# Reading a minibinder's interface with an anti-sigma factor antagonist

The target is an anti-sigma factor antagonist from Verrucomicrobiota, possibly one domain of it: MKPTVRTHPNAVVIELEGDADLATVPEFQKIVREQMKAGVKRLIIDFTKVTFVNTPVWAVVVEYYQHASSSGTEFALAGIQGRVDASFKIVRLGDFITHLPTVEAALTATDLTSKR

The starting design is a 92-residue minibinder: HEEEEEEEEEKERKERIRKLMRKFIEIMRKIVELAADGKLDKEEFEKFKKELKKILKEMKKLAKNERERKLYGVLVRLYEEFPKEIEEFLAQ

The predicted pose of the binder on its target:
């Protein structure tokens, strides 16, 4: 798994690609924490090119959710499918975090703020 | 003054939940780093798992509303899945 940061006028997209193995998760967490520190308005984590994740990926997602809830910033996941969708359902993150079929849907959504 | 005390207790409870979640995530991060570096001792791994479970027990007591209980449930599911993944990684 290799994260790529893409900047849009009102959002930052973290594009993930490949299988999440445990050795690569620390870089993903570092990049997410950088977005927390920068105070980005909207963060989108793009799983479109991801085929598998370990649960530490979901721990990173939970960490950002906690930040977004406290700061009132917007957060969504995009492109969850296949085995990643199975993992996402097991941990029940869909109860908290907006997940949309595409990055385009997440970029154009009018409000992705977490419920306070 | 009773209303003010209830608001302060609610603030303290929610802050404690946030601190416990941060600690849970930090312990998971430490385990991942040690496993990735080939430095995760099985005895230390068991100790970390016990710390994670202790955090979950405290969060269960503190969670009052549906959102907090569902969030607690997410962490429980992470706790159930994560050790399997670490053991599988170490077996490689």
């Amino acid at each position: 798994m290799k994260p790529t940061v893409r900047t849009h006028p009102n959002a930052v997209v973290i594009e993930l690609e490949g299988d999440a193995d445990l050795a690569t998760v620390p870089e993903f967490q570092k990049i997410v924490r950088e977005q927390m520190k920068a105070g980005v308005k909207r963060l989108i984590i793009d799983f479109t090119k991801v085929t598998f994740v370990n649960t530490p990926v979901w721990a990173v997602v939970v960490e950002y959710y906690q930040h977004a809830s406290s700061s009132g910033t917007e957060f969504a996941l995009a492109g969850i499918q296949g085995r990643v969708d199975a993992s996402f359902k097991i941990v029940r993150l869909g109860d908290f975090i907006t997940h949309l079929p595409t990055v385009e849907a997440a970029l154009t959504a009018t409000d992705l703020t977490s419920k306070r | 003054h009773e209303e003010e005390e209830e608001e302060e207790e609610e603030k303290e409870r929610k802050e404690r939940i946030r601190k416990l979640m941060r600690k849970f995530i930090e312990i998971m991060r430490k385990i991942v780093e040690l496993a990735a570096d080939g430095k995760l001792d099985k005895e230390e791994f068991e100790k970390f798992k016990k710390e994670l479970k202790k955090i979950l027990k405290e969060m269960k007591k503190l969670a009052k509303n549906e959102r907090e209980r569902k969030l607690y449930g997410v962490l429980v599911r992470l706790y159930e899945e994560f050790p399997k993944e670490i053991e599988e990684f170490l077996a490689q």

The site is mostly helical. Binder helix 1 runs past target residues L22, P26, Q29, R33, A59 and E63. Binder helix 3 reaches from the target's Y65 and F96, across V91, to N54, T55 and L22. All structures and outcomes here are computed predictions, not laboratory measurements.

Each round makes one or more replacements in the parent sequence, the best design so far, and is judged against it.

## Polar contacts on both helices

Round 1. What happens when E33R reverses a charge on helix 1?

Result: The modelled interface deteriorates sharply. Binder E33 rests against target P26, whereas arginine only grazes target L22. The salt bridge from binder E26 to target R33 also disappears, so the cost may extend beyond the replaced residue.

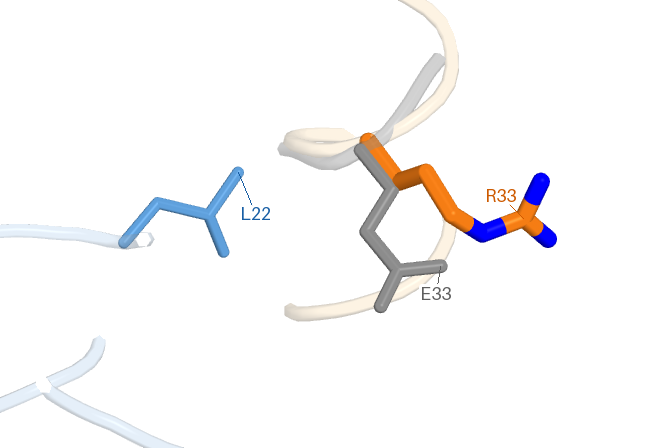
E33R near target L22, with the old binder overlaid on the new pose, the old side chain gray, the new one orange and target residues blue. In every panel, a dashed line is a polar contact in that particular model; some don't hold up in repeat predictions, and the text doesn't count them.

Round 2. How do the conservative replacements I25V and R67K fare together?

Result: They bring a large deterioration in the modelled interface. Binder R67 hydrogen-bonds to the target's Y65, S69 and K115 backbone and lies against F96. Lysine, lacking arginine's broad guanidinium group, keeps only the bond to S69. Valine trades target V62 for A59, and the bridge to target R33 breaks. Either replacement could be responsible.

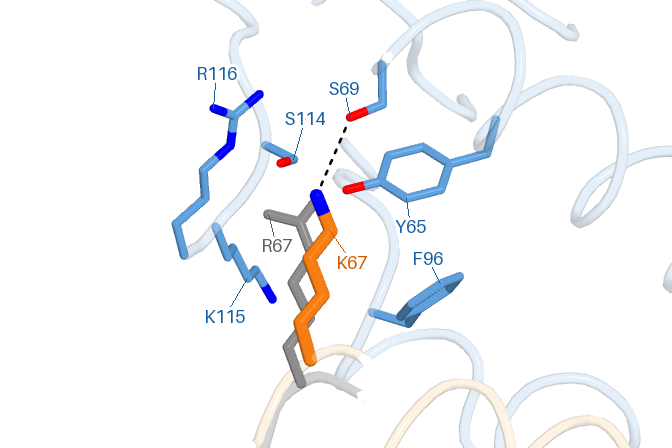
R67K beside target Y65, S69, F96 and K115.

## Helix 3 at target T55

Round 3. What does trimming a glutamate with E85A do?

Result: The modelled interface deteriorates severely, and the binder can no longer be placed with confidence. In the parent sequence, E85 touches target N54 and hydrogen-bonds to both the side chain and backbone of target T55. A methyl group cannot make those bonds, which suggests that an anchor is lost.

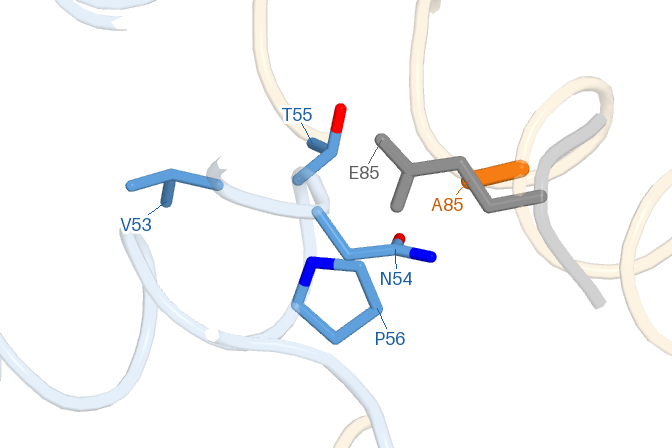
E85A with target V53, N54, T55 and P56.

Round 4. How does the site respond to the rings introduced by R18H and L78Y?

Result: There is a steep deterioration, leaving no reliable model of the complex. Binder R18 originally makes a backbone hydrogen bond with target Q66, while binder L78 sits against target T55 and V91. Tyrosine may be too bulky there, but its effect cannot be separated from the histidine's.

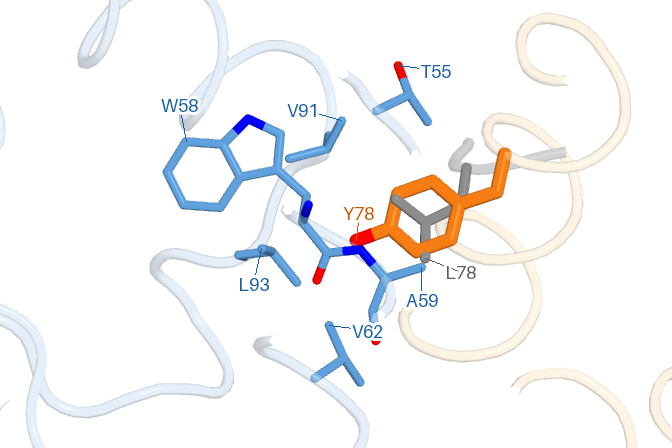
L78Y among target T55, W58, A59 and V91.

## Helix 1 opposite target Q29 and R33

Round 5. Does shortening an acidic side chain with E26D matter?

Result: The modelled interface deteriorates. Glutamate forms a salt bridge with target R33, but aspartate, one methylene shorter, finds no lasting partner. It seems unable to hold the bridge in this sequence context.

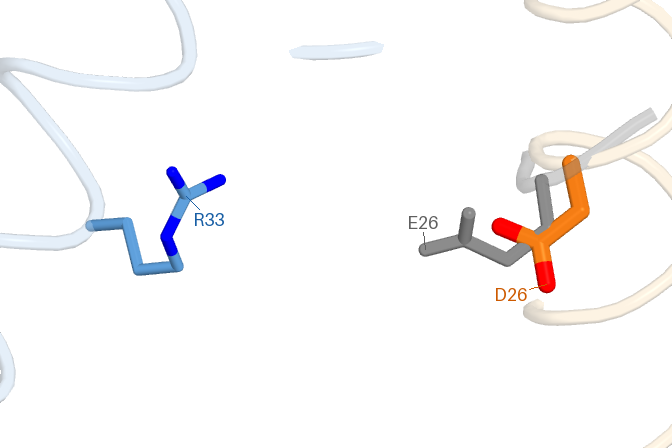
E26D and target R33.

Round 6. What if R29K exchanges one positive residue for another?

Result: A large deterioration follows in the model. Binder R29 lies against target Q29, close to the like charge of target R33. Lysine adds a hydrogen bond to that glutamine, but binder E26 loses its salt bridge and binder V32 leaves target P26. Those losses may outweigh the new bond.

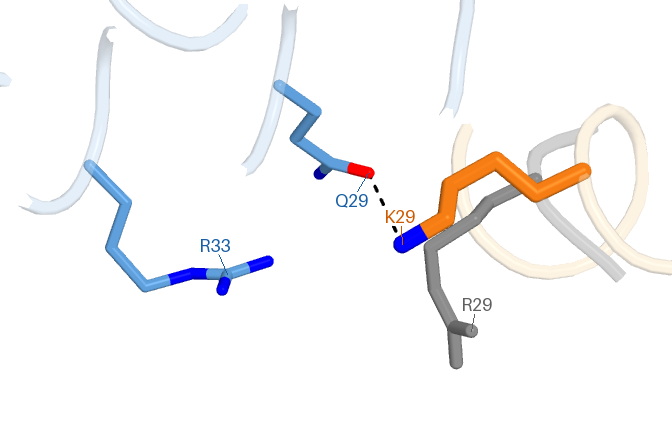
R29K facing target Q29 and R33.

## The hydrophobic patches at target L22 and F96

Round 7. What comes of pairing E81Q with F89M on helix 3?

Result: The modelled interface deteriorates greatly. Binder E81 touches target T55 and I90, while glutamine retains only I90. Methionine gives up the steady contact that binder F89 makes with target L22, and the bridge to target R33 goes too. Thinner packing is a plausible cause, though neither replacement is tested alone.

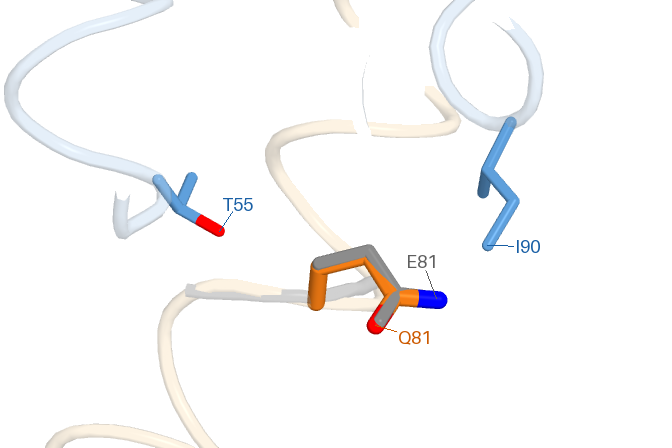
E81Q beside target T55 and I90.

Round 8. How do two amides, R67Q and I86N, suit the site?

Result: Together they make the modelled interface deteriorate sharply. Of the arginine's contacts, glutamine preserves just the hydrogen bond to target Y65. Binder I86 leans on target L22, a greasy partner that polar asparagine fails to hold. Both losses may contribute.

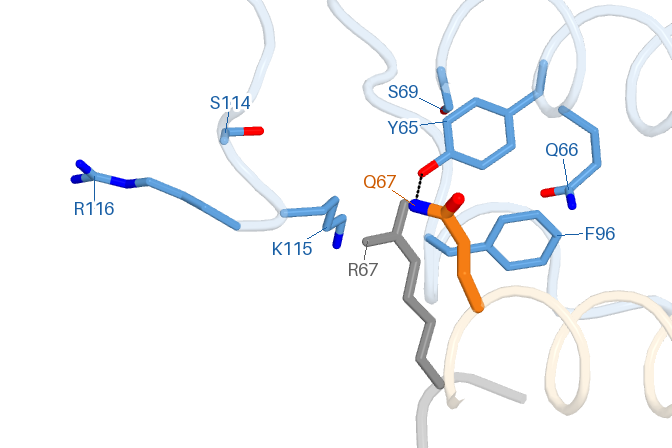
R67Q with target Y65, S69, F96 and K115.

Round 9. And if the replacements stay nonpolar, with V32A and L71I?

Result: The modelled interface deteriorates. Binder V32 nestles among target L22, P26 and P56, whereas alanine merely brushes L22. At binder position 71, isoleucine keeps target F96 but exchanges Y65 for V62 and Q66. The space left by the valine could explain the outcome, as could that rearrangement.

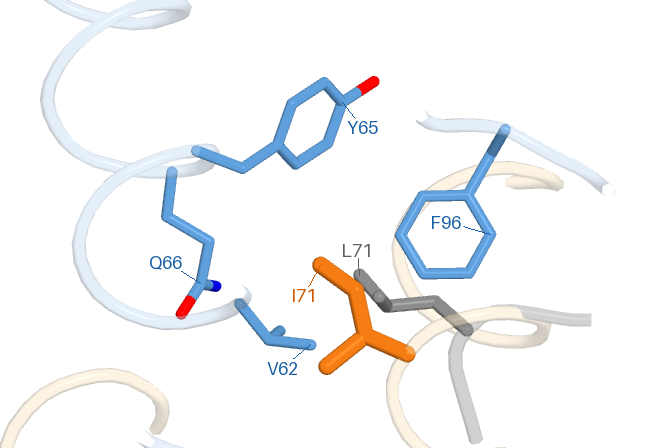
L71I among target V62, Y65, Q66 and F96.

## Back at target Q29

Round 10. What follows when R29Q removes a charge and L75V shortens a leucine?

Result: The modelled interface holds about level, and the parent sequence stays. The new glutamine hydrogen-bonds to target Q29 and removes a positive charge near target R33, but binder E26 loses its salt bridge. These effects may cancel. Binder L75 only skims target V62, so valine has little contact to lose.

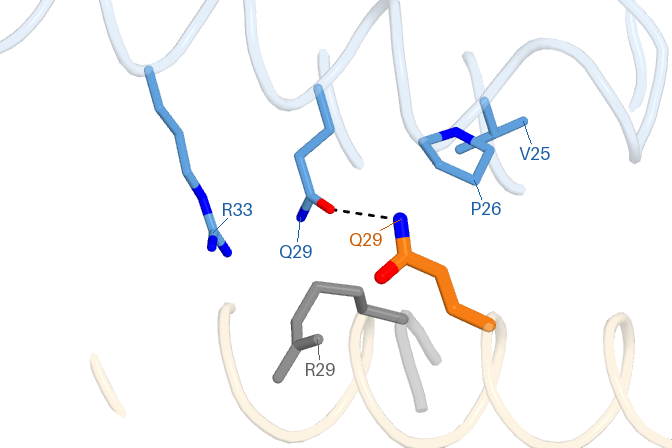
R29Q near target V25, P26, Q29 and R33.

Round 11. How does E26D behave alongside R29T?

Result: The modelled interface improves, and both replacements enter the parent sequence. Threonine sits against target Q29 and hydrogen-bonds to it, without arginine's like charge beside target R33. Binder D26 now holds the salt bridge to that arginine, and binder V32 trades target P26 for V25. Since E26D alone is unfavorable, R29T appears to make the difference in this pairing, perhaps by letting the shorter acid reach its partner. Threonine alone remains untested.

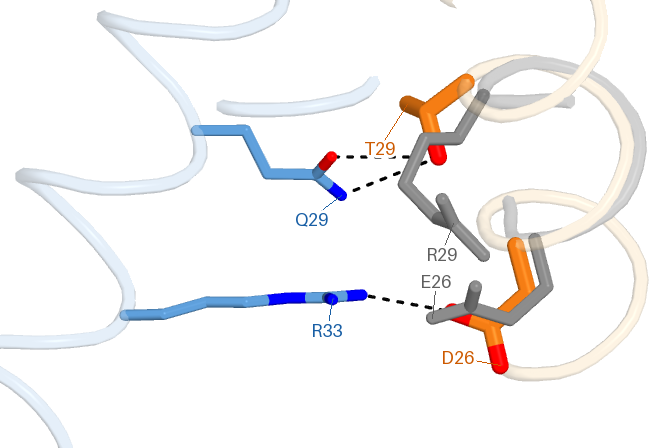
R29T and E26D opposite target Q29 and R33.

## The middle of the site, around target A59

Round 12. What is the effect of L78W with F89I?

Result: The modelled interface deteriorates severely, with no trustworthy placement of the binder. In the parent sequence, L78 meets target T55 and A59, and binder F89 meets target L22. As in round 4, a large aromatic at position 78 may crowd the site, although both tests include another replacement.

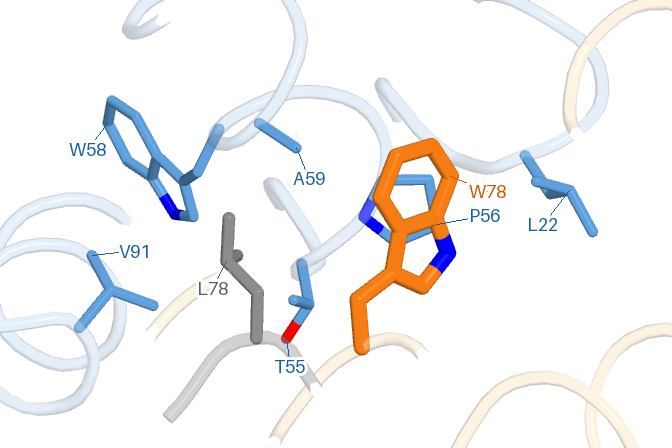
L78W with target T55, P56, W58, A59 and V91.

Round 13. What happens when I25V accompanies the charge reversal E85R?

Result: The deterioration in the model is large. Valine loses target V62 but adds target Q29 and V60. Arginine only skims the surface where binder E85 hydrogen-bonds to target N54 and T55. Its side chain cannot accept hydrogen bonds as a carboxylate does, which fits the lost anchor inferred from E85A, though I25V may share the blame.

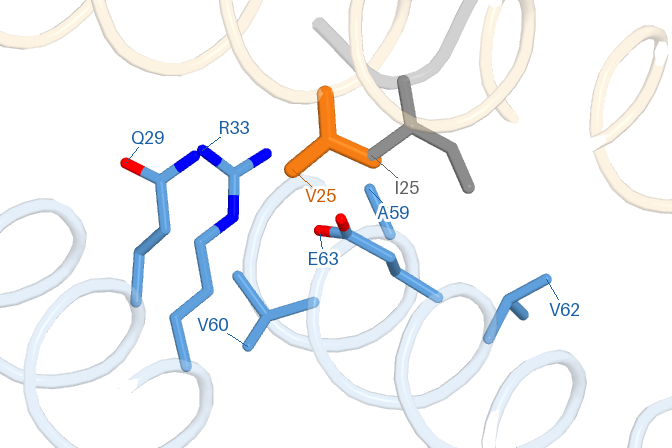
I25V among target Q29, A59, V60, V62 and E63.

## Along the length of helix 1

Round 14. What do the extra methyl groups of A36V change?

Result: The modelled interface improves, and V36 is carried forward. Alanine has no steady partner in the current parent sequence, while valine reaches target L22 and A23. With no other contact changes, the gain probably comes from covering more of this hydrophobic patch.

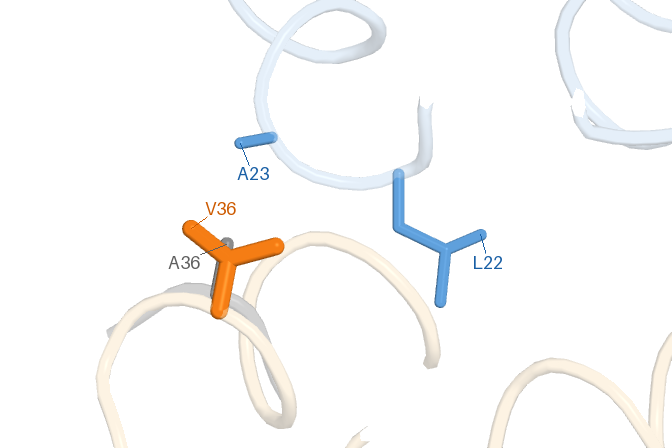
A36V beside target L22 and A23.

Round 15. Does the aromatic ring of I17F make a difference?

Result: The modelled interface is essentially unchanged, and the replacement is not kept. Neither side chain makes a lasting contact with the target, which likely explains the indifference.

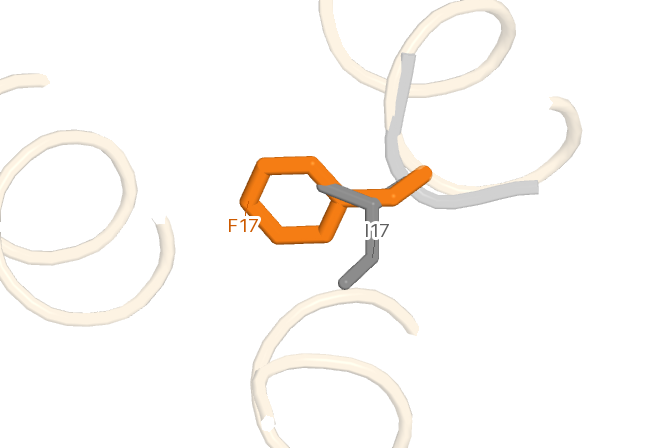
I17F, with no target residue near enough to draw.

Round 16. What about I17F combined with E33K?

Result: Little changes in the modelled interface, so the parent sequence stands. Binder F17 still has no partner, and lysine settles against target P26, which glutamate now only brushes. Positive charge at binder position 33 is therefore unlikely to explain round 1 by itself, although the parent sequences differ.

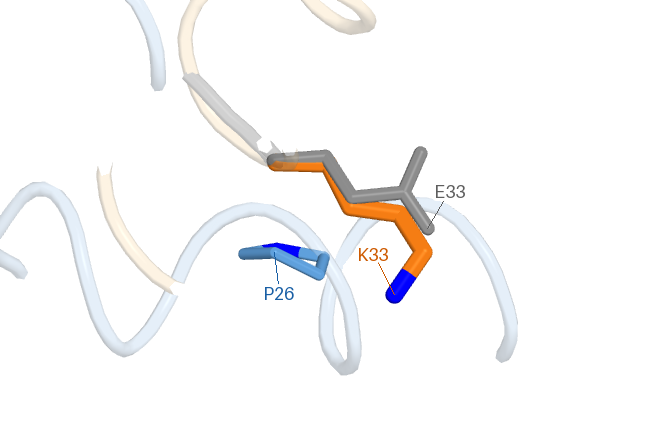
E33K next to target P26.

Round 17. How does the design take I25L together with R67Q?

Result: The modelled interface deteriorates sharply. Leucine keeps target A59 and E63 but swaps V62 for V60. Glutamine loses the arginine's hydrogen bonds to target Y65 and S69, and binder D26 loses its salt bridge. Every design lacking binder R67 does much worse, but each carries a second replacement.

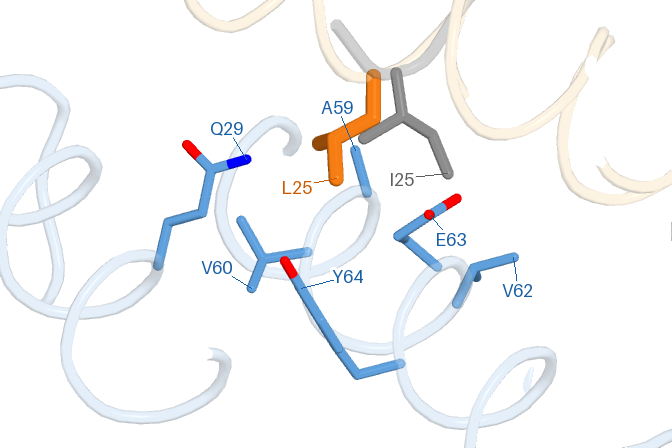
I25L among target Q29, A59, V60, V62 and E63.

## What the target wants from a binder

The best design carries E26D, R29T and A36V. Its interface is confidently predicted and greatly improved over the start.

Its sequence is: HEEEEEEEEEKERKERIRKLMRKFIDIMTKIVELAVDGKLDKEEFEKFKKELKKILKEMKKLAKNERERKLYGVLVRLYEEFPKEIEEFLAQ

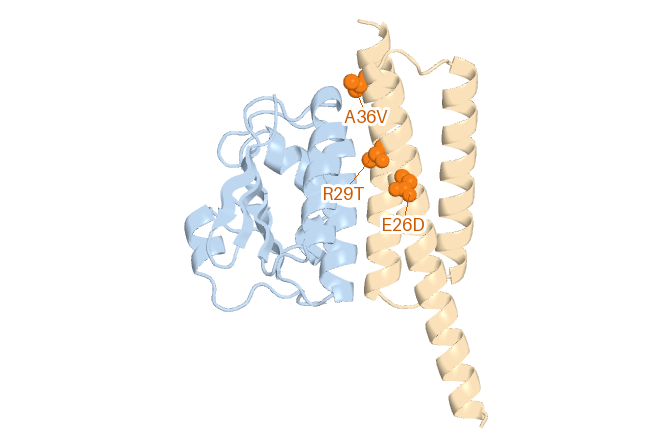
The final complex, with the target pale blue, the binder pale orange and side chains that differ from the start as orange spheres.

On helix 3, the predictions favor a glutamate at binder position 85 to hydrogen-bond with target N54 and T55. Less conclusively, they favor arginine at binder position 67 for target Y65 and S69. Between these polar anchors, binder L71 and V74 cover target F96, while binder L78 and E81 flank target T55.

On helix 1, they favor aspartate at position 26 paired with a small, neutral threonine at 29, facing target R33 and Q29. Isoleucine remains the choice at binder position 25, over target A59, V62 and E63, though its alternatives appear only in pairs. The patch around target L22 suits hydrophobic side chains from both helices: binder V32, V36, I86 and F89.

The predictions argue most directly against E85A, R29K, E33R and E26D alone, each tried in the starting design. Paired replacements also caution against large aromatics at binder position 78, giving up binder R67, and smaller or more polar residues around target L22. Even a replacement that preserves charge can alter contacts elsewhere, so each is best judged together with its neighbors.